Designing a minibinder against an actinomycete decarboxylase

How can a small helical protein grip a surface that mixes nonpolar side chains, charged groups and exposed loop backbone? That is the problem posed by this site on 2-oxo-4-hydroxy-4-carboxy-5-ureidoimidazoline decarboxylase from Actinomycetes. All structures and binding outcomes here are computational predictions, and none has been measured.

Target sequence: MPLALAEFNSAPAAELRPTLTACLAVPRWVDTVLEGRPYADFAALSKAADSATPLRRNEIRDAIAAHPRIGERPTSKGSDADWSRSEQSGVDNADEFAAANAEYEARFGHVFLVCASGRSGEELLANLRSRLGNDPETELDVAGAELAKIAQLRLAKAVTA

Starting binder, 63 residues: SSLSFEEFMERSLEAMREYKEMAKKGEEFSPKEYYLINLFYRLFADENDEIEELYFEIREYVQ

Predicted starting complex, target first:
């Protein structure tokens, strides 16, 4: 349930910590946002949150690992062929996206993260495919930039002006 | 043709509703279906509260 900015500014930090961690599971980012209170408006809050970015690579790894998942991570062996033959997903581009996502996870060892808001399925697939070609450390930095965008969307939902 | 964000999200929601019904019946998901469930959550849960709710309901059934 969203908080008014005035309530956000006055609430005990311990009460807000779960909400902010849900926006971005990076303690330094959470601390930065809490320590900058009070904020005059959302733009000031958003700017303070951005001051903790770019994220450090260890922070990015920890934040990625905090994302929920269901089921076992597939091994890099043997599962990719099954993805190309399915006609039963019910979502046209999703089969292609899911196959590319499985390839991404096999290559990089972590889930694919992207700020999907306002992007078409074609744009999201193109983002994933281009990122498959990145060096692992470059890709980690890109994932961190996407995490920061997601954090801003989540923050905007959590705190209303 | 390319799906808009909203169209992709709506089709993903319809798929997630079906996955919930499968989970309720005790049906096991294939590896691909698990990837799709996780994918739809990652793409759309921040924009669609029903997708978020369905994801965690599915998780409860498949534990």
């Amino acid at each position: 349930m969203p908080l008014a900015l005035a309530e956000f500014n006055s609430a005990p930090a311990a009460e807000l910590r779960p909400t902010l961690t849900a926006c971005l599971a990076v303690p330094r980012w959470v601390d930065t946002v809490l320590e900058g209170r009070p904020y005059a408006d959302f733009a000031a809050l958003s700017k303070a949150a951005d001051s903790a970015t770019p994220l450090r690579r260890n922070e990015i790894r920890d934040a990625i690992a905090a994302h929920p998942r269901i089921g076992e991570r597939p091994t890099s062996k043997g599962s990719d062929a099954d993805w190309s033959r399915s006609e039963q997903s019910g979502v046209d581009n999703a089969d292609e996206f899911a196959a590319a996502n499985a390839e991404y996870e096999a290559r990089f060892g972590h889930v694919f993260l992207v700020c999907a808001s306002g992007r078409s399925g074609e744009e999201l697939l193109a983002n994933l495919r281009s990122r498959l070609g990145n060096d692992p450390e470059t890709e980690l930095d890109v994932a961190g930039a996407e995490l920061a965008k997601i954090a801003q969307l989540r923050l905007a939902k959590a705190v209303t002006a | 043709s390319s799906l808009s964000f909203e169209e992709f999200m709506e089709r993903s929601l319809e798929a997630m509703r079906e996955y919930k019904e499968m989970a309720k019946k005790g049906e096991e998901f294939s590896p691909k279906e698990y990837y799709l469930i996780n994918l739809f959550y990652r793409l759309f849960a921040d924009e669609n509260d029903e997708i978020e709710e369905l994801y965690f309901e599915i998780r409860e059934y498949v534990q």

Each mutant carries one swap in the binder and is compared with the template, the best design up to that point.

1. R42K alters a helix 2 arginine that salt-bridges target E105, packs against V111 and lies near the like-charged R69. Which binds more tightly, mutant or template? Result: the template, by prediction. Lysine hydrogen-bonds to target N101 and the F112 backbone and touches F112 and L113, but loses the salt bridge. Positive charge alone seems insufficient here.

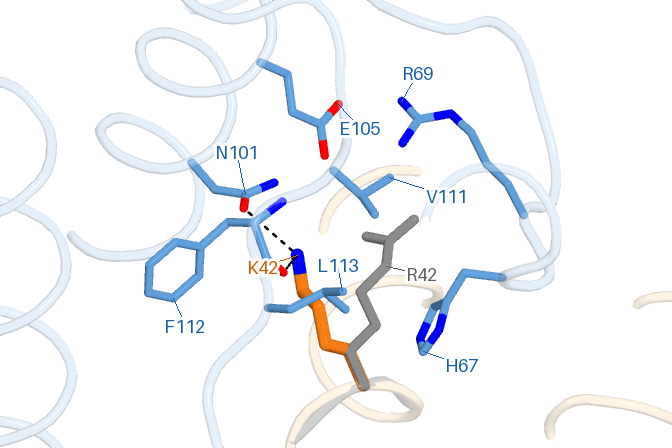
R42K near target R69, N101, E105 and F112, with the old side chain gray, the new one orange and target residues blue. Each close-up shows one of several predicted models, with close polar atoms joined by dashes; the description keeps to bonds found in a majority of the models.

2. V62A shortens a helix 3 valine that only grazes target I70. What happens to binding? Result: it is predicted to decrease. The mutant cannot be placed reliably on the target, which so faint a contact does not explain.

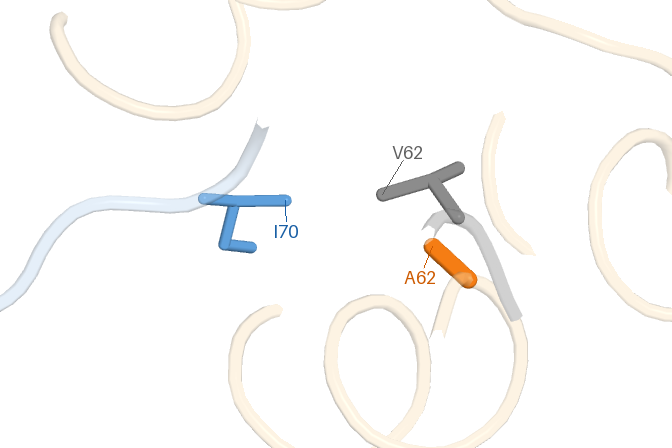
V62A beside target I70.

3. Y41H replaces a helix 2 tyrosine resting on target P68. Does it disrupt association? Result: yes, in the model. Histidine scarcely reaches P68, and binder Y55 loses its hydrogen bond to that residue's backbone. The larger ring probably covers the proline better.

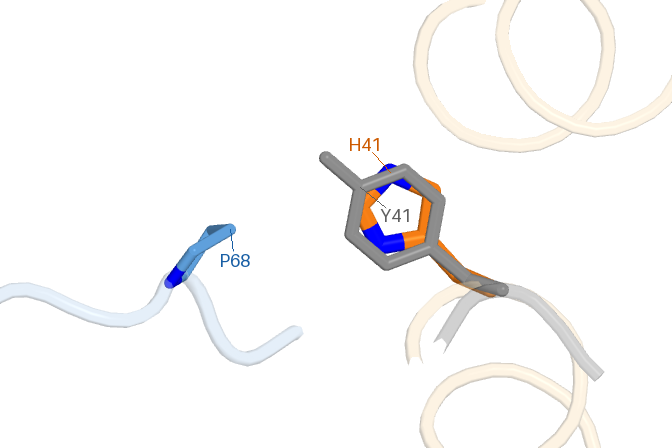
Y41H beside target P68.

4. R42E reverses the charge of the arginine paired with target E105. Is it harmful or helpful? Result: very harmful, according to the prediction. No dependable binding arrangement emerges. An acid would plausibly repel E105 and sit poorly against the target's nonpolar V111.

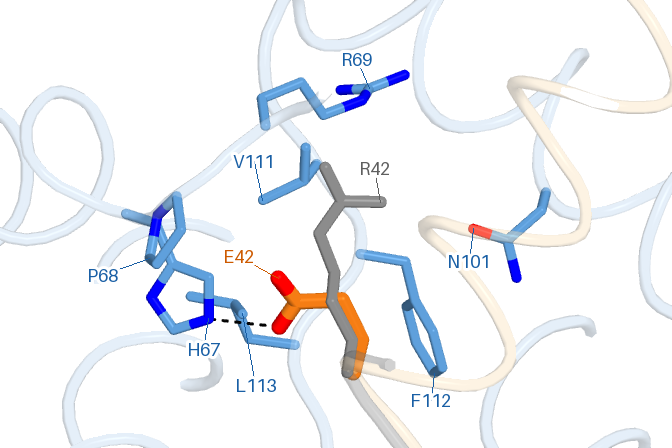
R42E among target R69, N101, V111 and F112.

5. Y55E replaces a helix 3 tyrosine that packs against target P68 and I70 and hydrogen-bonds to the backbone of P68, R69 and I70. Is the mutant the better binder? Result: no, it is predicted to be worse. Glutamate merely brushes I70, apparently lacking the ring and reach needed to hold this loop.

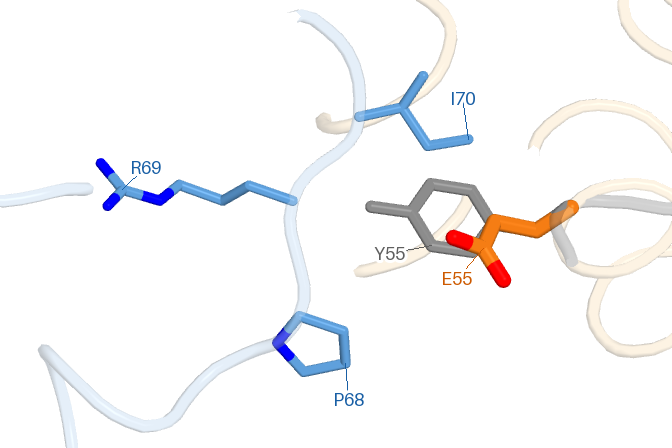
Y55E at target P68, R69 and I70.

6. F56E puts an acid in place of a helix 3 phenylalanine lying at the edge of target P68. How would binding shift? Result: it would likely weaken. Glutamate makes no lasting target contact. The nonpolar ring may help cover the proline or support the binder's own fold.

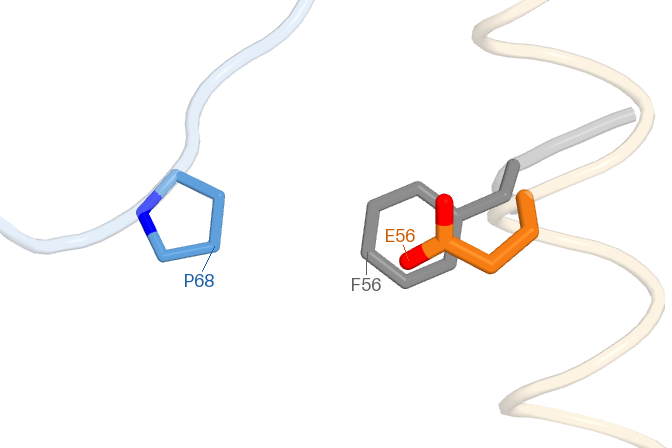
F56E near target P68.

7. S2V changes a serine in the binder's opening loop that touches and hydrogen-bonds to target E122. Which holds the target better, mutant or template? Result: the model favors the template. Valine still touches E122 but has no hydroxyl, and the lost hydrogen bond is the likely cost.

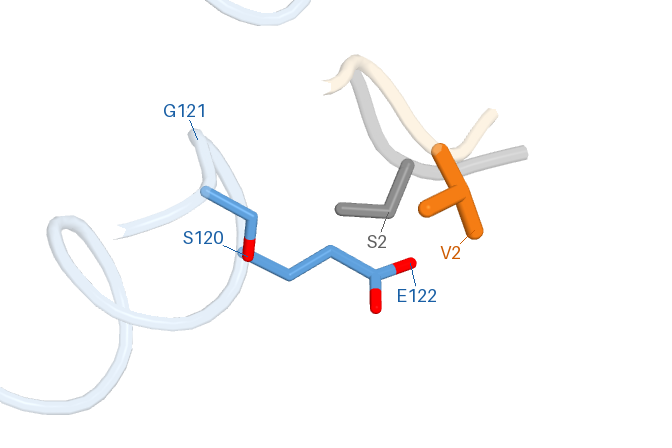
S2V beside target S120, G121 and E122.

8. L36S replaces a helix 2 leucine nestled against target A94 and A98. What becomes of binding? Result: it is expected to decrease. The mutant's placement on the target is uncertain. A small polar serine presumably leaves these alanines poorly covered.

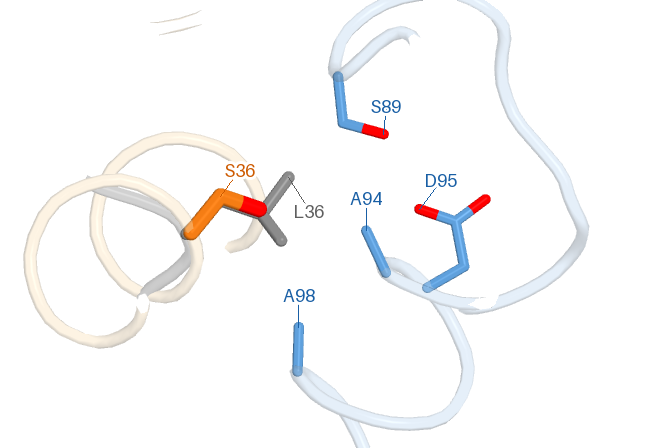
L36S facing target A94 and A98.

9. F56Y adds a hydroxyl to the ring that skims target P68. Does it disrupt association? Result: yes, as modelled. Tyrosine skims P68 just as lightly, while binder S2 loses its distant hydrogen bond to target E122. Both swaps at 56 add polarity, which may be unwelcome, but the local contacts give no clear explanation.

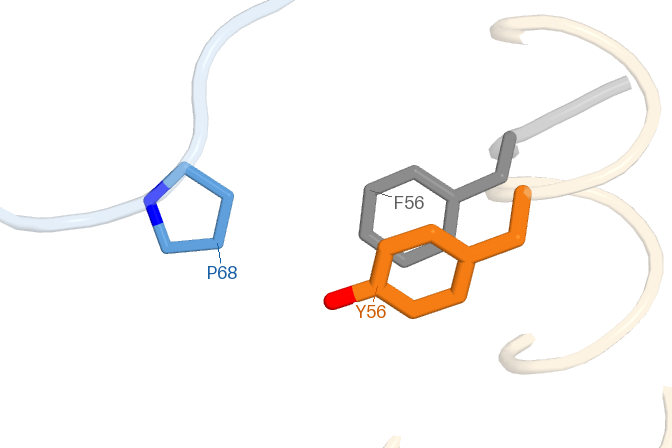
F56Y near target P68.

10. P31K replaces a helix 2 proline that has only marginal contact with target W83. Is it harmful or helpful? Result: helpful in the prediction, and this mutant becomes the template. Lysine has no persistent target partner. Elsewhere, binder R42 gains a hydrogen bond to the target P68 backbone and binder S2 loses its bond to target E122. The benefit may be indirect, perhaps through helix geometry, but the contacts do not settle it.

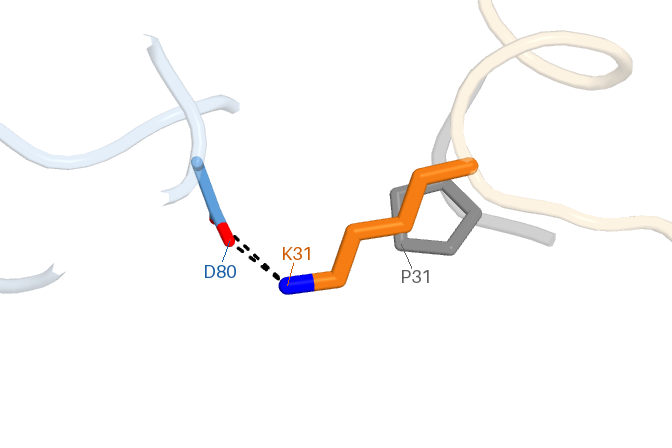
P31K near target D80.

11. Y35I changes a helix 2 tyrosine lying against target P74, W83 and A102. Is the mutant the better binder? Result: yes, it is predicted to be, and Y35I joins P31K in the template. Isoleucine keeps target P74 and W83 and trades A102 for A98 and N101. Binder K32 now reaches target E87, while binder R42 gives up its bond to the target P68 backbone and engages N101 and E105. The compact side chain may let the helices settle together better.

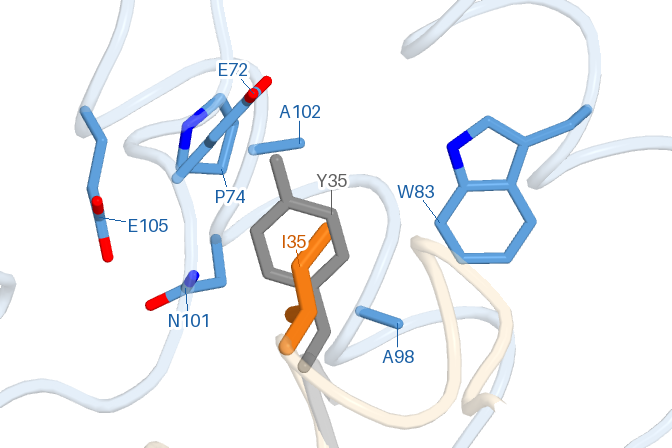
Y35I among target P74, W83, A98, N101 and A102.

12. R42L removes an arginine that now salt-bridges target E105, hydrogen-bonds to N101 and the F112 backbone, and touches V111 near R69. How would binding shift? Result: it would probably hardly move, so the template keeps arginine. Leucine fits against target V111, F112 and L113. Nonpolar packing and relief from R69 repulsion may offset the lost polar bonds, a trade unavailable to charged lysine.

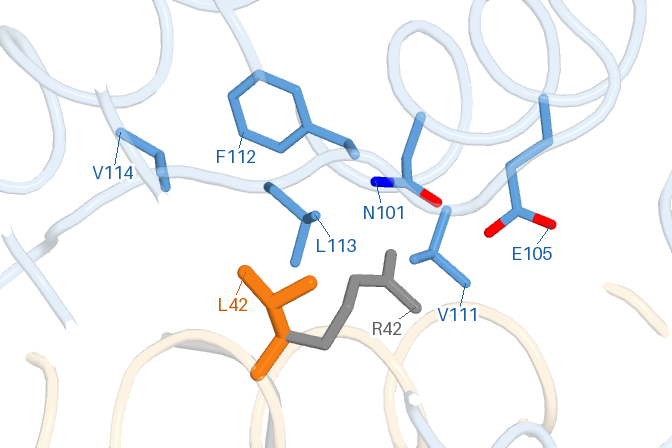
R42L near target E105, V111, F112 and L113.

13. L43F enlarges a helix 2 leucine that, in this template, touches only target A116. Which binds more tightly, mutant or template? Result: the mutant, by prediction, and it becomes the template. Phenylalanine reaches target F97, F112, V114, A116 and L124, and binder helix 1 gains contacts with target S89 and G90. Fuller occupation of a hydrophobic pocket probably outweighs the hydrogen bonds that binder R42 loses.

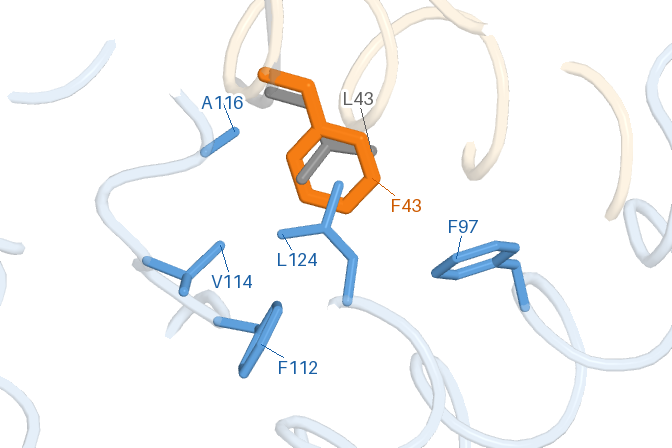
L43F among target F97, F112, V114, A116 and L124.

14. F5R replaces a helix 1 phenylalanine lying along the target loop from A116 to R119. What happens to binding? Result: the model has it decreasing. Arginine follows the same loop and hydrogen-bonds to the backbone of A116 and R119, but binder S2 and L3 lose their bonds to target S120, G121 and E122. The new bonds seem poor compensation for unsettling this neighboring stretch.

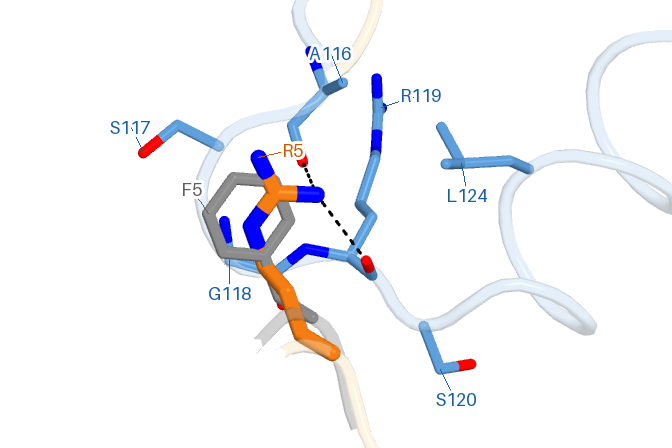
F5R along target A116, S117, G118 and R119.

15. A15G removes a helix 1 methyl group that touches target S89. Does it disrupt association? Result: no, predicted association is essentially unaffected, and the template keeps alanine. Glycine sits loosely by target Q88 and S89, suggesting that this peripheral contact contributes little.

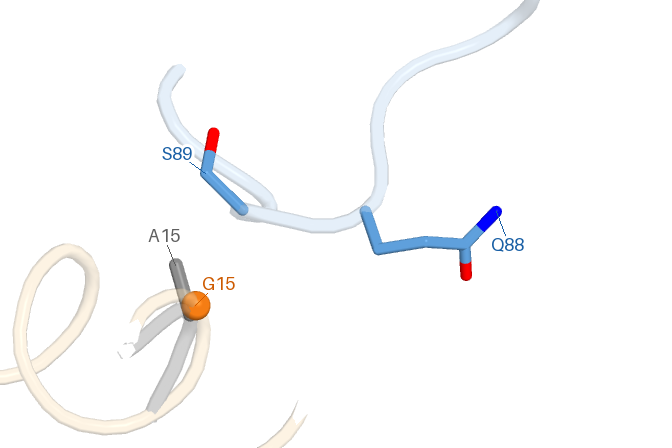
A15G beside target Q88 and S89.

16. Y55K replaces the tyrosine that packs on and hydrogen-bonds to the target loop from P68 to I70. Is it harmful or helpful? Result: the predicted harm is large. Lysine touches only target I70, the backbone bonds vanish, and binder F56 loses its hold on target P68. With glutamate also scoring below tyrosine, the ring and hydroxyl appear to supply something neither charge can.

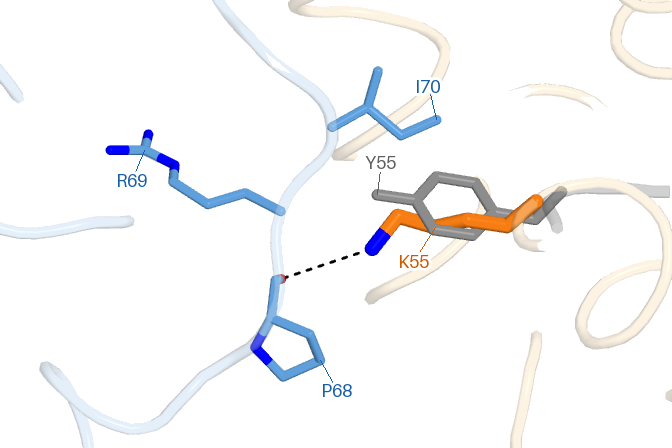
Y55K at target P68, R69 and I70.

The best design overall is mutant 13, which combines P31K, Y35I and L43F. Its modelled interface is confident, and it is predicted to bind far better than the starting binder.

Final sequence: SSLSFEEFMERSLEAMREYKEMAKKGEEFSKKEYILINLFYRFFADENDEIEELYFEIREYVQ

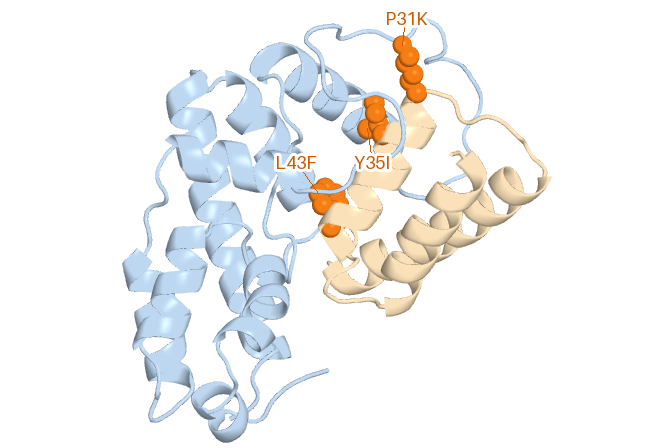
The final complex, with the target pale blue, the binder pale orange and side chains that differ from the start as orange spheres.

What does this target want? The predictions favor a largely nonpolar face on binder helix 2: phenylalanine at 43 in the pocket around target F97, F112 and L124, isoleucine at 35 against target W83 and A98, and leucine at 36 over target A94 and A98. Binder position 42 accepts arginine paired with target E105, or leucine packed against target V111 to L113.

At the edges, the models favor aromatic rings. Binder Y41, Y55 and F56 gather around target P68, with Y55 also bonding to the loop backbone, and binder F5 covers target A116 to R119. Binder S2 offers a useful hydrogen bond near target E122. Lysine at binder position 31 and valine at 62 are preferred for less clear reasons, while 15 tolerates glycine.

The predictions argue most strongly against glutamate at binder position 42 and lysine at 55. They also disfavor lysine at 42, glutamate at 55, arginine at 5, valine at 2, added polarity at 56, and smaller side chains at 36, 41 or 62.